Reshaping a nanobody against a truncated hemoglobin

The target is a group 1 truncated hemoglobin from Alphaproteobacteria, a member of a family of small heme-binding proteins. The site is a mostly helical surface where nonpolar side chains lie among charged ones, many of them acidic.

Target sequence: MTNLYTQIGGEPAVDAAVDIFYDKINSEKSLDPFFADIDMPQQRSKMKKFLTLLMTGKAENSGEYMRRSHQNLGQKGINDTHFDTVGNLLKETLEELSVPGDFIGQILGAVESLRDPVLNR

The binder is a nanobody of 118 residues, starting from this sequence: QVQLQESGGGLVQAGGSLRLSCAASGYTVSDLRMGWYRQAPGKEREFVAAIFRNGFTIYADSVKGRFTISRDNAKNTVYLQMNSLKPEDTAVYYCAAKEKGSRRYDYWGQGTQVTVSS

In silico complex, binder last:
């Protein structure tokens, strides 16, 4: 059985997704407070690992990782609107890579389960 | 302002090959998302291939295995190598470019005609 990771092109496809995603993040003014002072090479690496987990069907292990990675965002005022914005940018990213709609739905569903961990609640 | 100019179209027999070129000016092609689209008479414009800034490529199912998109940064040019051409590949082929962060293709060439005869 071929998973999404293999189907979309493996590591090079995930690298393209990370590029597109952070281009969109950087163009989204409302998200600037959460990304202004981060180490972008490190953040891109974390996102690459995260997307790989989602695409290989191992998303259930990502909740603890996301909670630890986002522990300080509550102090910066992250809220549901910001989470929704990031989710939509991820959706657009996957659409640009021609990811099938069924897989996009599965990825966004897994991302939705991470709302409370990311928002530290 | 990005300007795109296609070349290399023409008439070819089925089974033949053509190489389309898209020369860009105004921006470096490695800073742009580049793609090829085509439009047959009476049909909607359809996606053919794209190359991303990291070099990853995607293709429409109808052309996979026959077409190859590539990029030459030194010549600021993107190519579409079309092999094993079929009559249904007949169309005007357009080069398109998208800026970093844009949600749509912002720049389009004038198009080049490809005609595949049986």
């Amino acid at each position: 059985m071929t998973n999404l990771y293999t189907q979309i092109g493996g590591e090079p496809a995930v690298d393209a997704a990370v590029d597109i995603f952070y281009d969109k993040i950087n163009s989204e003014k409302s998200l600037d407070p959460f990304f202004a002072d981060i180490d972008m090479p490190q953040q891109r690496s974390k996102m690459k690992k995260f997307l790989t987990l989602l695409m290989t069907g191992k998303a259930e292990n990502s909740g603890e990782y996301m909670r630890r990675s986002h522990q300080n965002l509550g102090q910066k005022g992250i809220n549901d609107t910001h989470f929704d914005t990031v989710g939509n940018l991820l959706k657009e990213t996957l659409e640009e890579l021609s990811v099938p709609g069924d897989f996009i739905g599965q990825i966004l569903g897994a991302v939705e389960s991470l709302r409370d961990p990311v928002l530290n609640r | 302002q990005v300007q795109l100019q296609e070349s290399g179209g023409g008439l070819v027999q089925a089974g033949g090959s053509l190489r389309l070129s898209c020369a860009a000016s105004g921006y470096t092609v490695s800073d742009l998302r580049m793609g090829w689209y085509r439009q047959a008479p009476g049909k909607e414009r359809e996606f053919v291939a794209a190359i991303f800034r990291n070099g990853f490529t995607i293709y429409a199912d109808s052309v996979k295995g026959r077409f190859t998109i590539s990029r030459d940064n030194a010549k600021n040019t993107v190519y579409l190598q079309m092999n094993s051409l079929k009559p249904e590949d007949t169309a005007v082929y357009y080069c398109a470019a998208k800026e970093k962060g844009s949600r749509r293709y912002d720049y389009w060439g004038q198009g080049t005609q490809v005609t595949v005869s049986s």

Numbering runs sequentially along each chain, without an antibody numbering scheme. Every structure and every verdict here comes from computation, and no affinity has been measured.

In the starting model, the binder's CDR2 loop lays Phe52, Phe56 and Ile58 over a nonpolar patch that includes target Ala16, Ile20 and Leu97. Nearby, binder Arg33, Arg53, Lys98 and Arg103 form salt bridges with the target's acidic side chains. Each candidate makes one or more swaps in the template, the best design so far, and is compared with it. The first template is the starting nanobody.

1. What happens when R33K in CDR1 is combined with R53D in CDR2? Prediction: affinity is lower, and the template stays. In the template, binder Arg33 rests on target Ile20 and pairs with Glu96, while binder Arg53 pairs with target Asp23. The candidate cannot be placed reliably, so its contacts are unknown. Lysine keeps the charge with less reach, and aspartate would set one acid against another. Either could contribute to the loss.

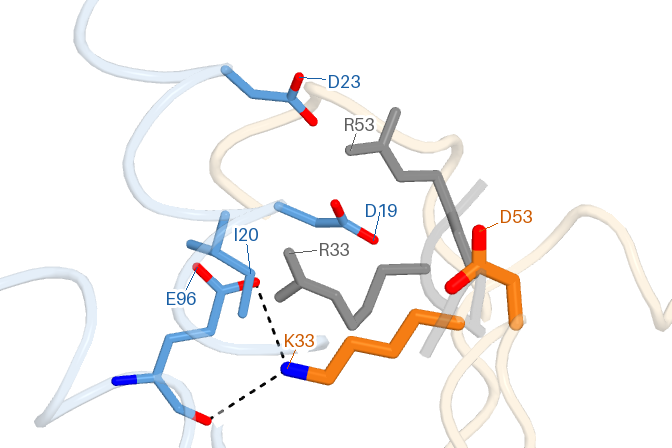
Swaps R33K and R53D near target Asp19, Ile20, Asp23 and Glu96, with old side chains gray, new ones orange and target residues blue, as in all the close-ups. In every panel, a dashed line is a polar contact in that particular model; the discussion ignores those that don't recur across predictions.

2. What does F52Y do in CDR2? Prediction: lower affinity, so the swap is dropped. Binder Phe52 lies against target Ala16, Ile20 and Leu97, and the tyrosine version gives no trustworthy model of the complex. The only addition is a hydroxyl at the tip of the ring, which may lack room or a hydrogen-bond partner among these nonpolar neighbors.

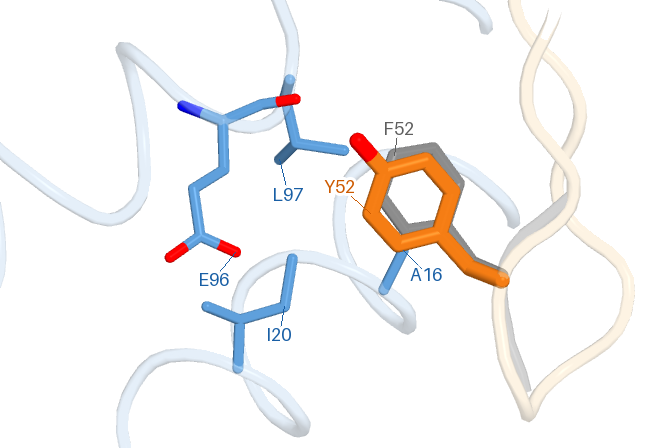
Swap F52Y, overlaid on the template's pose, with target Ala16, Ile20, Glu96 and Leu97.

3. How do F52H and F56Y fare together in CDR2? Prediction: affinity is higher, and both swaps enter the template. Binder His52 keeps phenylalanine's contacts with target Ala16 and Ile20, gives up Leu97, and now touches and hydrogen-bonds to Asp19. Binder Tyr56 still covers target Pro12, Ala13, Ala16 and Leu97, but trades a contact with Gly9 for one with Ile8, including a hydrogen bond to its backbone. In CDR3, the backbone of Gly101 gains a hydrogen bond to target Asp23, while binder Lys100 loses its packing there. Both new rings seem to suit the border between nonpolar and polar surface, though their separate effects are unknown.

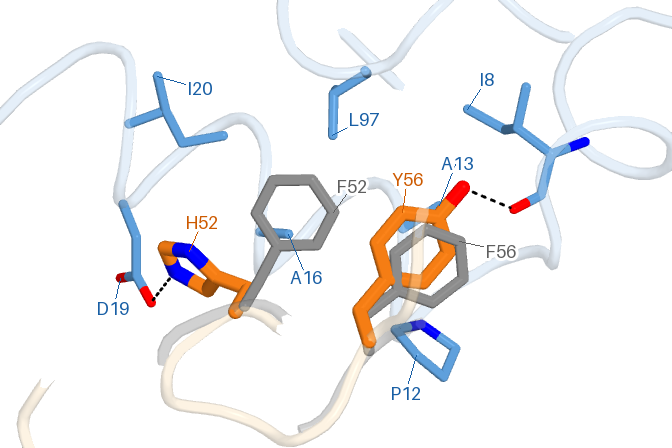
Swaps F52H and F56Y with target Ile8, Pro12, Ala13, Ala16, Asp19, Ile20 and Leu97.

4. What is the effect of Y56W? Prediction: affinity is much lower, and tyrosine stays. Binder Tyr56 both covers the nonpolar patch and hydrogen-bonds to the backbone of target Ile8. With tryptophan, the binding position becomes uncertain. Its double ring is probably too wide for this spot, and it has no hydroxyl to make the same bond.

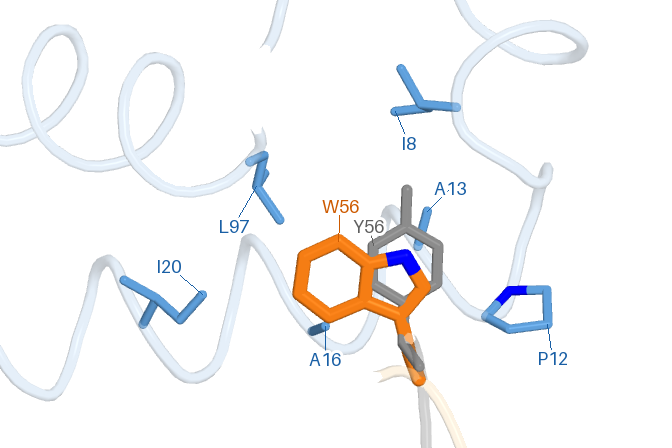
Swap Y56W with target Ile8, Pro12, Ala13, Ala16, Ile20 and Leu97.

5. What follows from the charge reversal R103E in CDR3? Prediction: far lower affinity, leaving the template as it is. Binder Arg103 now forms salt bridges with target Glu28 and Glu92, although it also lies near the positive Lys24. No dependable complex emerges with glutamate. Any attraction to that lysine is presumably outweighed by turning the salt bridges into repulsions.

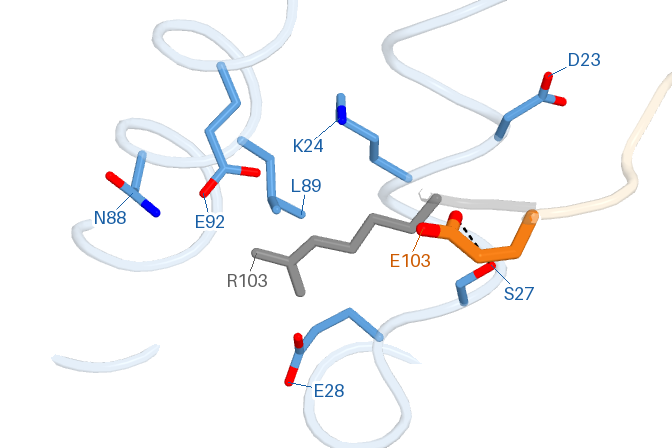
Swap R103E with target Asp23, Lys24, Ser27, Glu28, Asn88, Leu89 and Glu92.

6. How does CDR3 respond to G101S with S102T? Prediction: affinity is lower, and neither swap is kept. Binder Gly101 hydrogen-bonds to target Asp23 through its backbone, while binder Ser102 only grazes that residue. The candidate's placement is too uncertain to show new contacts. Giving glycine a side chain and adding a branch next door both restrict backbone shape, which may make it harder for the loop to settle against the target.

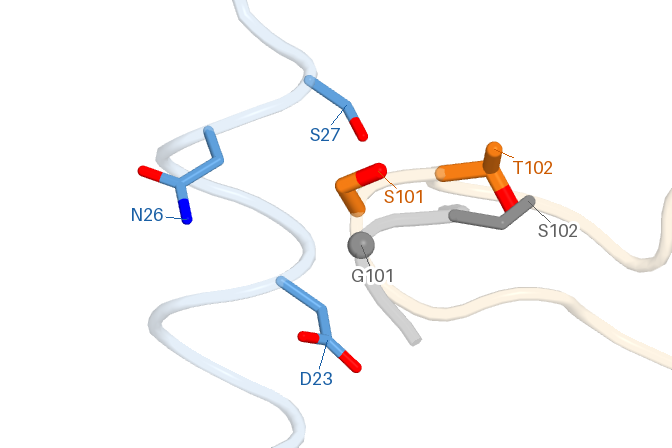
Swaps G101S and S102T with target Asp23, Asn26 and Ser27.

7. What about a pair of histidines in CDR3, K100H and G101H? Prediction: much lower affinity, so the template stands. Binder Lys100 makes only slight contact with target Asp23, beside the backbone bond from binder Gly101. The model finds no convincing arrangement for the candidate. The pair removes most of a positive charge near an acid and puts a ring in place of a flexible glycine, and the two effects cannot be separated.

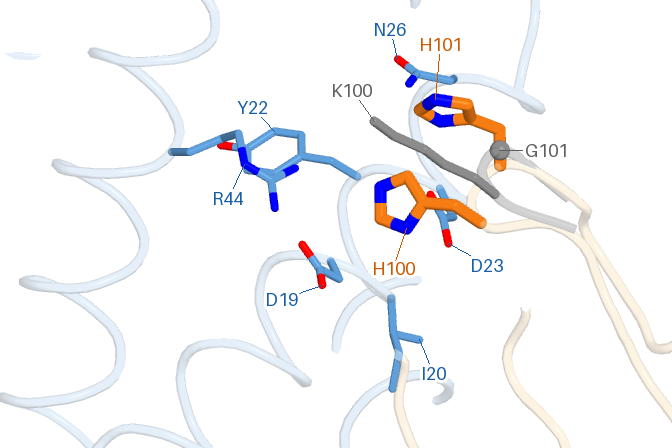
Swaps K100H and G101H, overlaid on the template's pose, with target Asp19, Ile20, Tyr22, Asp23, Asn26 and Arg44.

8. Where do R53Y in CDR2 and R103I in CDR3 lead? Prediction: affinity is far lower, and both arginines remain. In the template, binder Arg53 bridges target Asp19 and Asp23, and binder Arg103 bridges target Glu28 and Glu92. The candidate has no well-defined position on the target. Neither tyrosine nor isoleucine can form a salt bridge, so lost charge pairing is the likely cause, with each swap's share unknown.

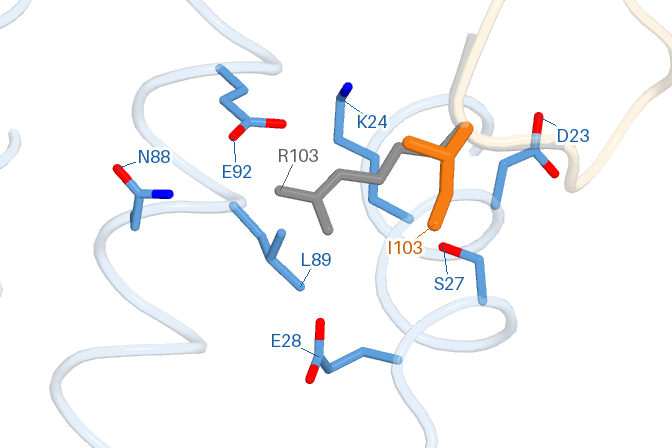
Swap R103I, overlaid on the template's pose, with target Asp23, Lys24, Ser27, Glu28, Asn88, Leu89 and Glu92.

9. What comes of S102Q together with D106G in CDR3? Prediction: higher affinity, and this candidate becomes the template. Binder Gln102 brushes target Asp23 just as serine does, and position 106 has no steady target contact before or after. The visible gain is elsewhere, as binder Arg103 now packs against target Lys24. Direct contacts at the swapped positions do not explain the result. The loop may sit differently, or shedding a negative charge may help near an acidic surface.

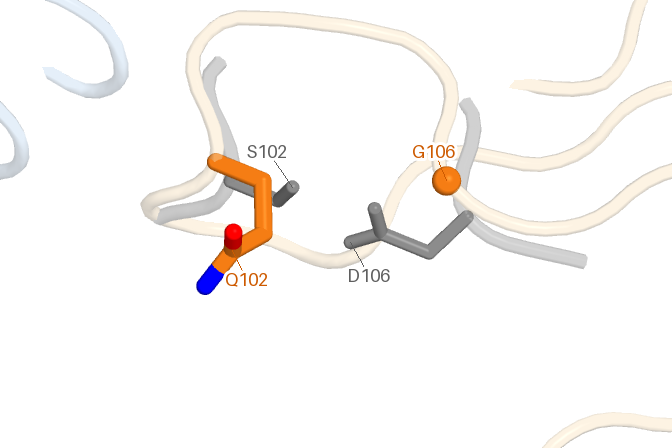
Swaps S102Q and D106G, with no target residue close enough to be drawn.

10. How does R53N in CDR2 perform alongside G101Y in CDR3? Prediction: affinity is much lower, and both swaps are set aside. The template holds target Asp23 through a salt bridge from binder Arg53, which also reaches target Asp19, and through the backbone of binder Gly101. The candidate yields no reliable model. Asparagine is short and neutral, and tyrosine is less flexible than glycine, so the pair may disturb this region from both sides.

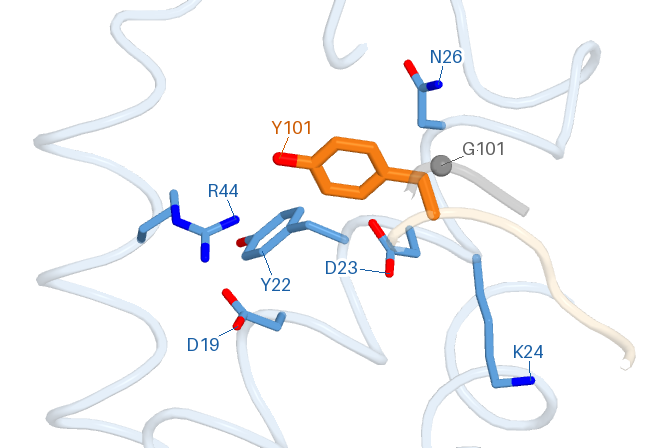
Swap G101Y, overlaid on the template's pose, with target Asp19, Tyr22, Asp23, Lys24, Asn26 and Arg44.

11. What do N54D and Y56T do to CDR2? Prediction: far lower affinity, with the template retained. Binder Asn54 hydrogen-bonds to the backbone of target Pro12, and binder Tyr56 spans the patch from target Ile8 to Leu97. How the candidate would sit is unresolved. Aspartate lacks asparagine's side-chain hydrogen-bond donor and adds negative charge near target Asp15, while threonine is probably too small to stand in for the ring. Either could be responsible.

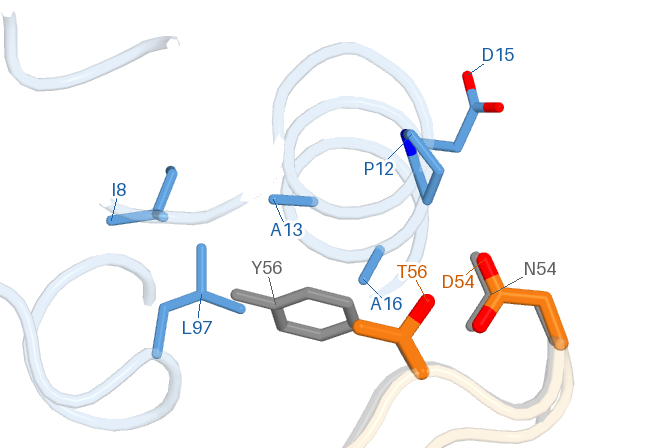
Swaps N54D and Y56T with target Ile8, Pro12, Ala13, Asp15, Ala16 and Leu97.

12. What does R103K change? Prediction: affinity is lower, so arginine stays. By now binder Arg103 lies against target Lys24 and Leu89, makes a backbone hydrogen bond with Lys24, and bridges Glu28 and Glu92. Lysine keeps only the salt bridge to Glu92. An unfavorable approach between binder Lys98 and target Lys24 also disappears, but does not make up the difference. Charge alone appears insufficient here, since arginine's longer, flat-ended side chain can engage several neighbors at once.

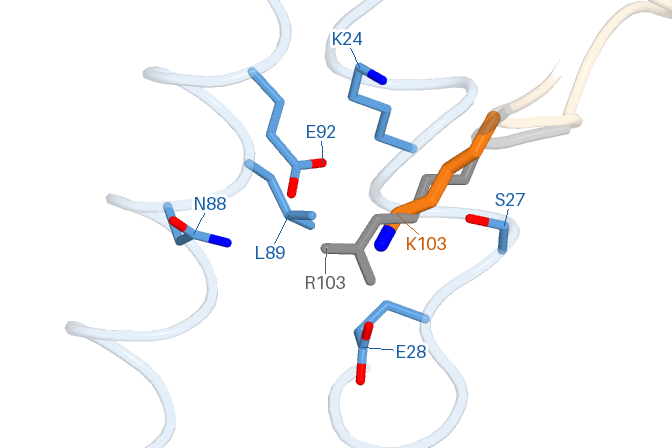
Swap R103K with target Lys24, Ser27, Glu28, Asn88, Leu89 and Glu92.

13. What is the result of Q102R in CDR3? Prediction: affinity is higher, and Arg102 joins the template. Binder Gln102 just reaches target Asp23, and arginine makes similarly faint contact with target Asp23, Lys24 and Ser27. No new salt bridge appears, so the contacts explain little. General attraction to the acidic surface is one possibility.

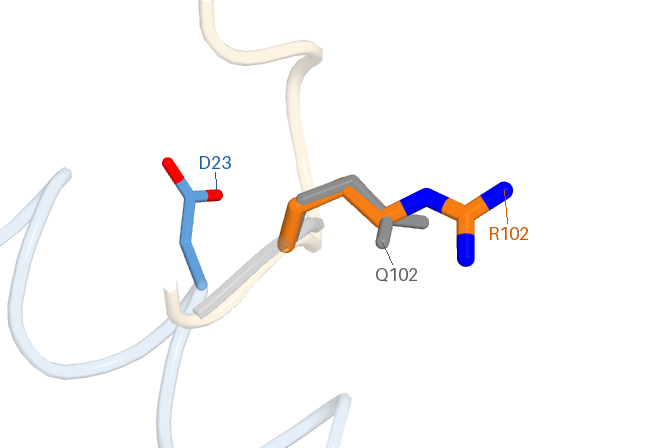
Swap Q102R with target Asp23.

14. How does G101Y behave on its own? Prediction: lower affinity, and glycine is kept. Binder Tyr101 preserves glycine's backbone hydrogen bond to target Asp23 and adds packing against target Asn26, so the contacts do not account for the decline. Strain in the loop would fit this result and the earlier candidates that replace this glycine. The larger drop in candidate 10 hints that R53N carries a cost too, although the templates differ.

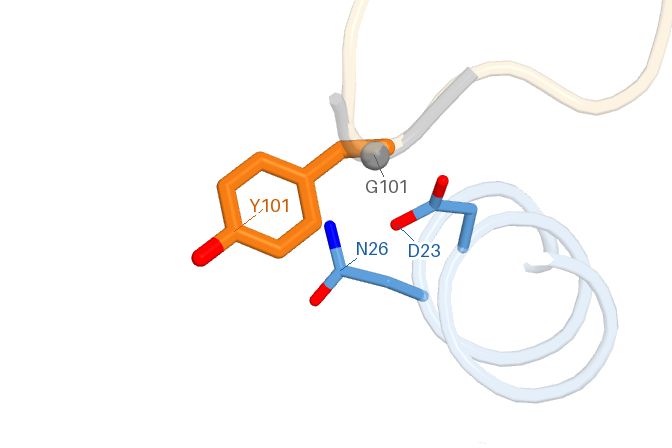
Swap G101Y with target Asp23 and Asn26.

15. What difference does R104S make in CDR3? Prediction: affinity is about the same, and the template is unchanged. Binder Arg104 only skims target Glu92, and serine has no steady contact with the target. Unlike its neighbor Arg103, this arginine seems to contribute little, which suggests that the placement of a positive charge matters more than the total.

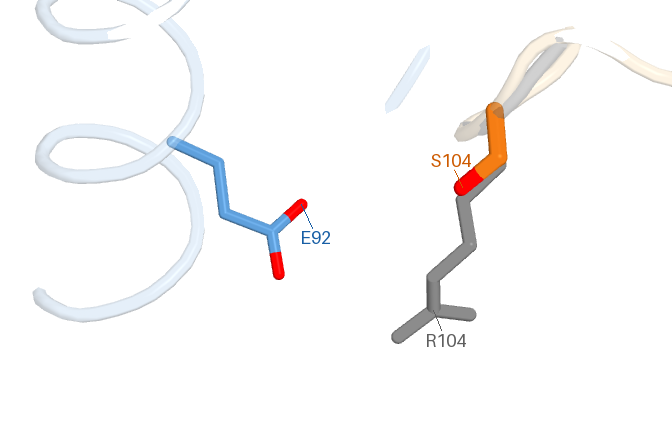
Swap R104S with target Glu92.

16. How does K98Y fare in CDR3? Prediction: much lower affinity, so lysine remains. Binder Lys98 pairs with target Glu96 while lying close to the like-charged Lys24. The tyrosine candidate cannot be positioned with confidence. A neutral ring would remove the repulsion, but the lost salt bridge, the added bulk, or both apparently cost more.

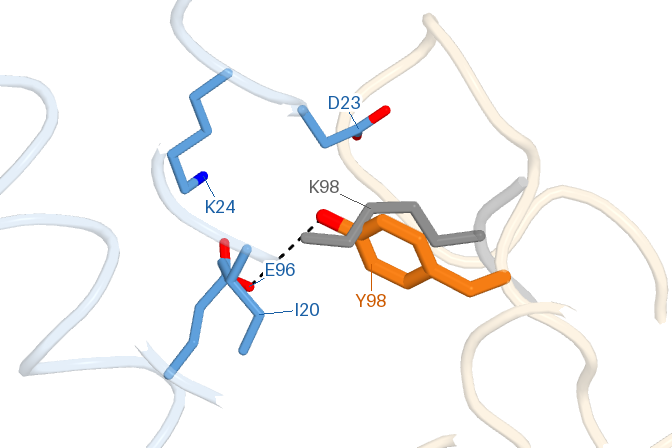
Swap K98Y with target Ile20, Asp23, Lys24 and Glu96.

17. What happens with I58T in CDR2? Prediction: affinity is higher, and Thr58 is carried forward. Binder Ile58 touches target Leu97, and threonine keeps that contact while adding one with target Ser98. A smaller, partly polar side chain plausibly suits this edge, where the nonpolar patch meets a polar loop residue, though no new hydrogen bond is seen.

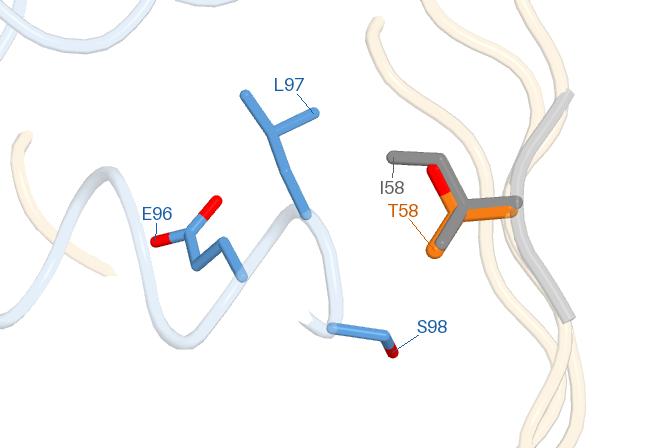
Swap I58T with target Glu96, Leu97 and Ser98.

Candidate 17 is the best design overall, with a confidently modelled interface and a predicted affinity far higher than that of the starting nanobody. Relative to the start, it carries F52H, F56Y, I58T, S102R and D106G.

Final sequence: QVQLQESGGGLVQAGGSLRLSCAASGYTVSDLRMGWYRQAPGKEREFVAAIHRNGYTTYADSVKGRFTISRDNAKNTVYLQMNSLKPEDTAVYYCAAKEKGRRRYGYWGQGTQVTVSS

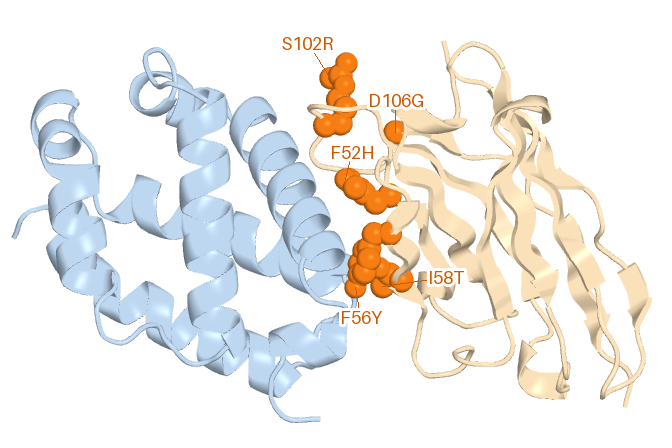
The whole final complex, with the target pale blue, the binder pale orange and the side chains that differ from the start shown as orange spheres.

What does this target want from a binder? Over the target's nonpolar patch of Pro12, Ala13, Ala16, Ile20 and Leu97, the predictions favor modestly sized side chains with well-placed polar groups. Binder His52 and Tyr56, introduced as a pair, cover the patch while hydrogen-bonding to target Asp19 and the backbone of Ile8. Binder Asn54 bonds to the backbone of target Pro12, and Thr58 fits the edge at target Leu97 and Ser98.

Around the patch, the predictions favor positive side chains that reach particular acids: binder Arg33 and Lys98 for target Glu96, binder Arg53 for target Asp19 and Asp23, and binder Arg103 for target Glu28 and Glu92. The evidence is most direct at 98 and 103, which are tested by single swaps. They also favor glycine at binder position 101 and, for less clear reasons, arginine at 102. Gly106 comes with a favorable pair of swaps, and position 104 tolerates serine.

The predictions weigh against removing or reversing the salt-bridging charges, substituting lysine for binder Arg103, placing tyrosine at 52 or tryptophan at 56, and giving position 101 a side chain, even one that adds a contact.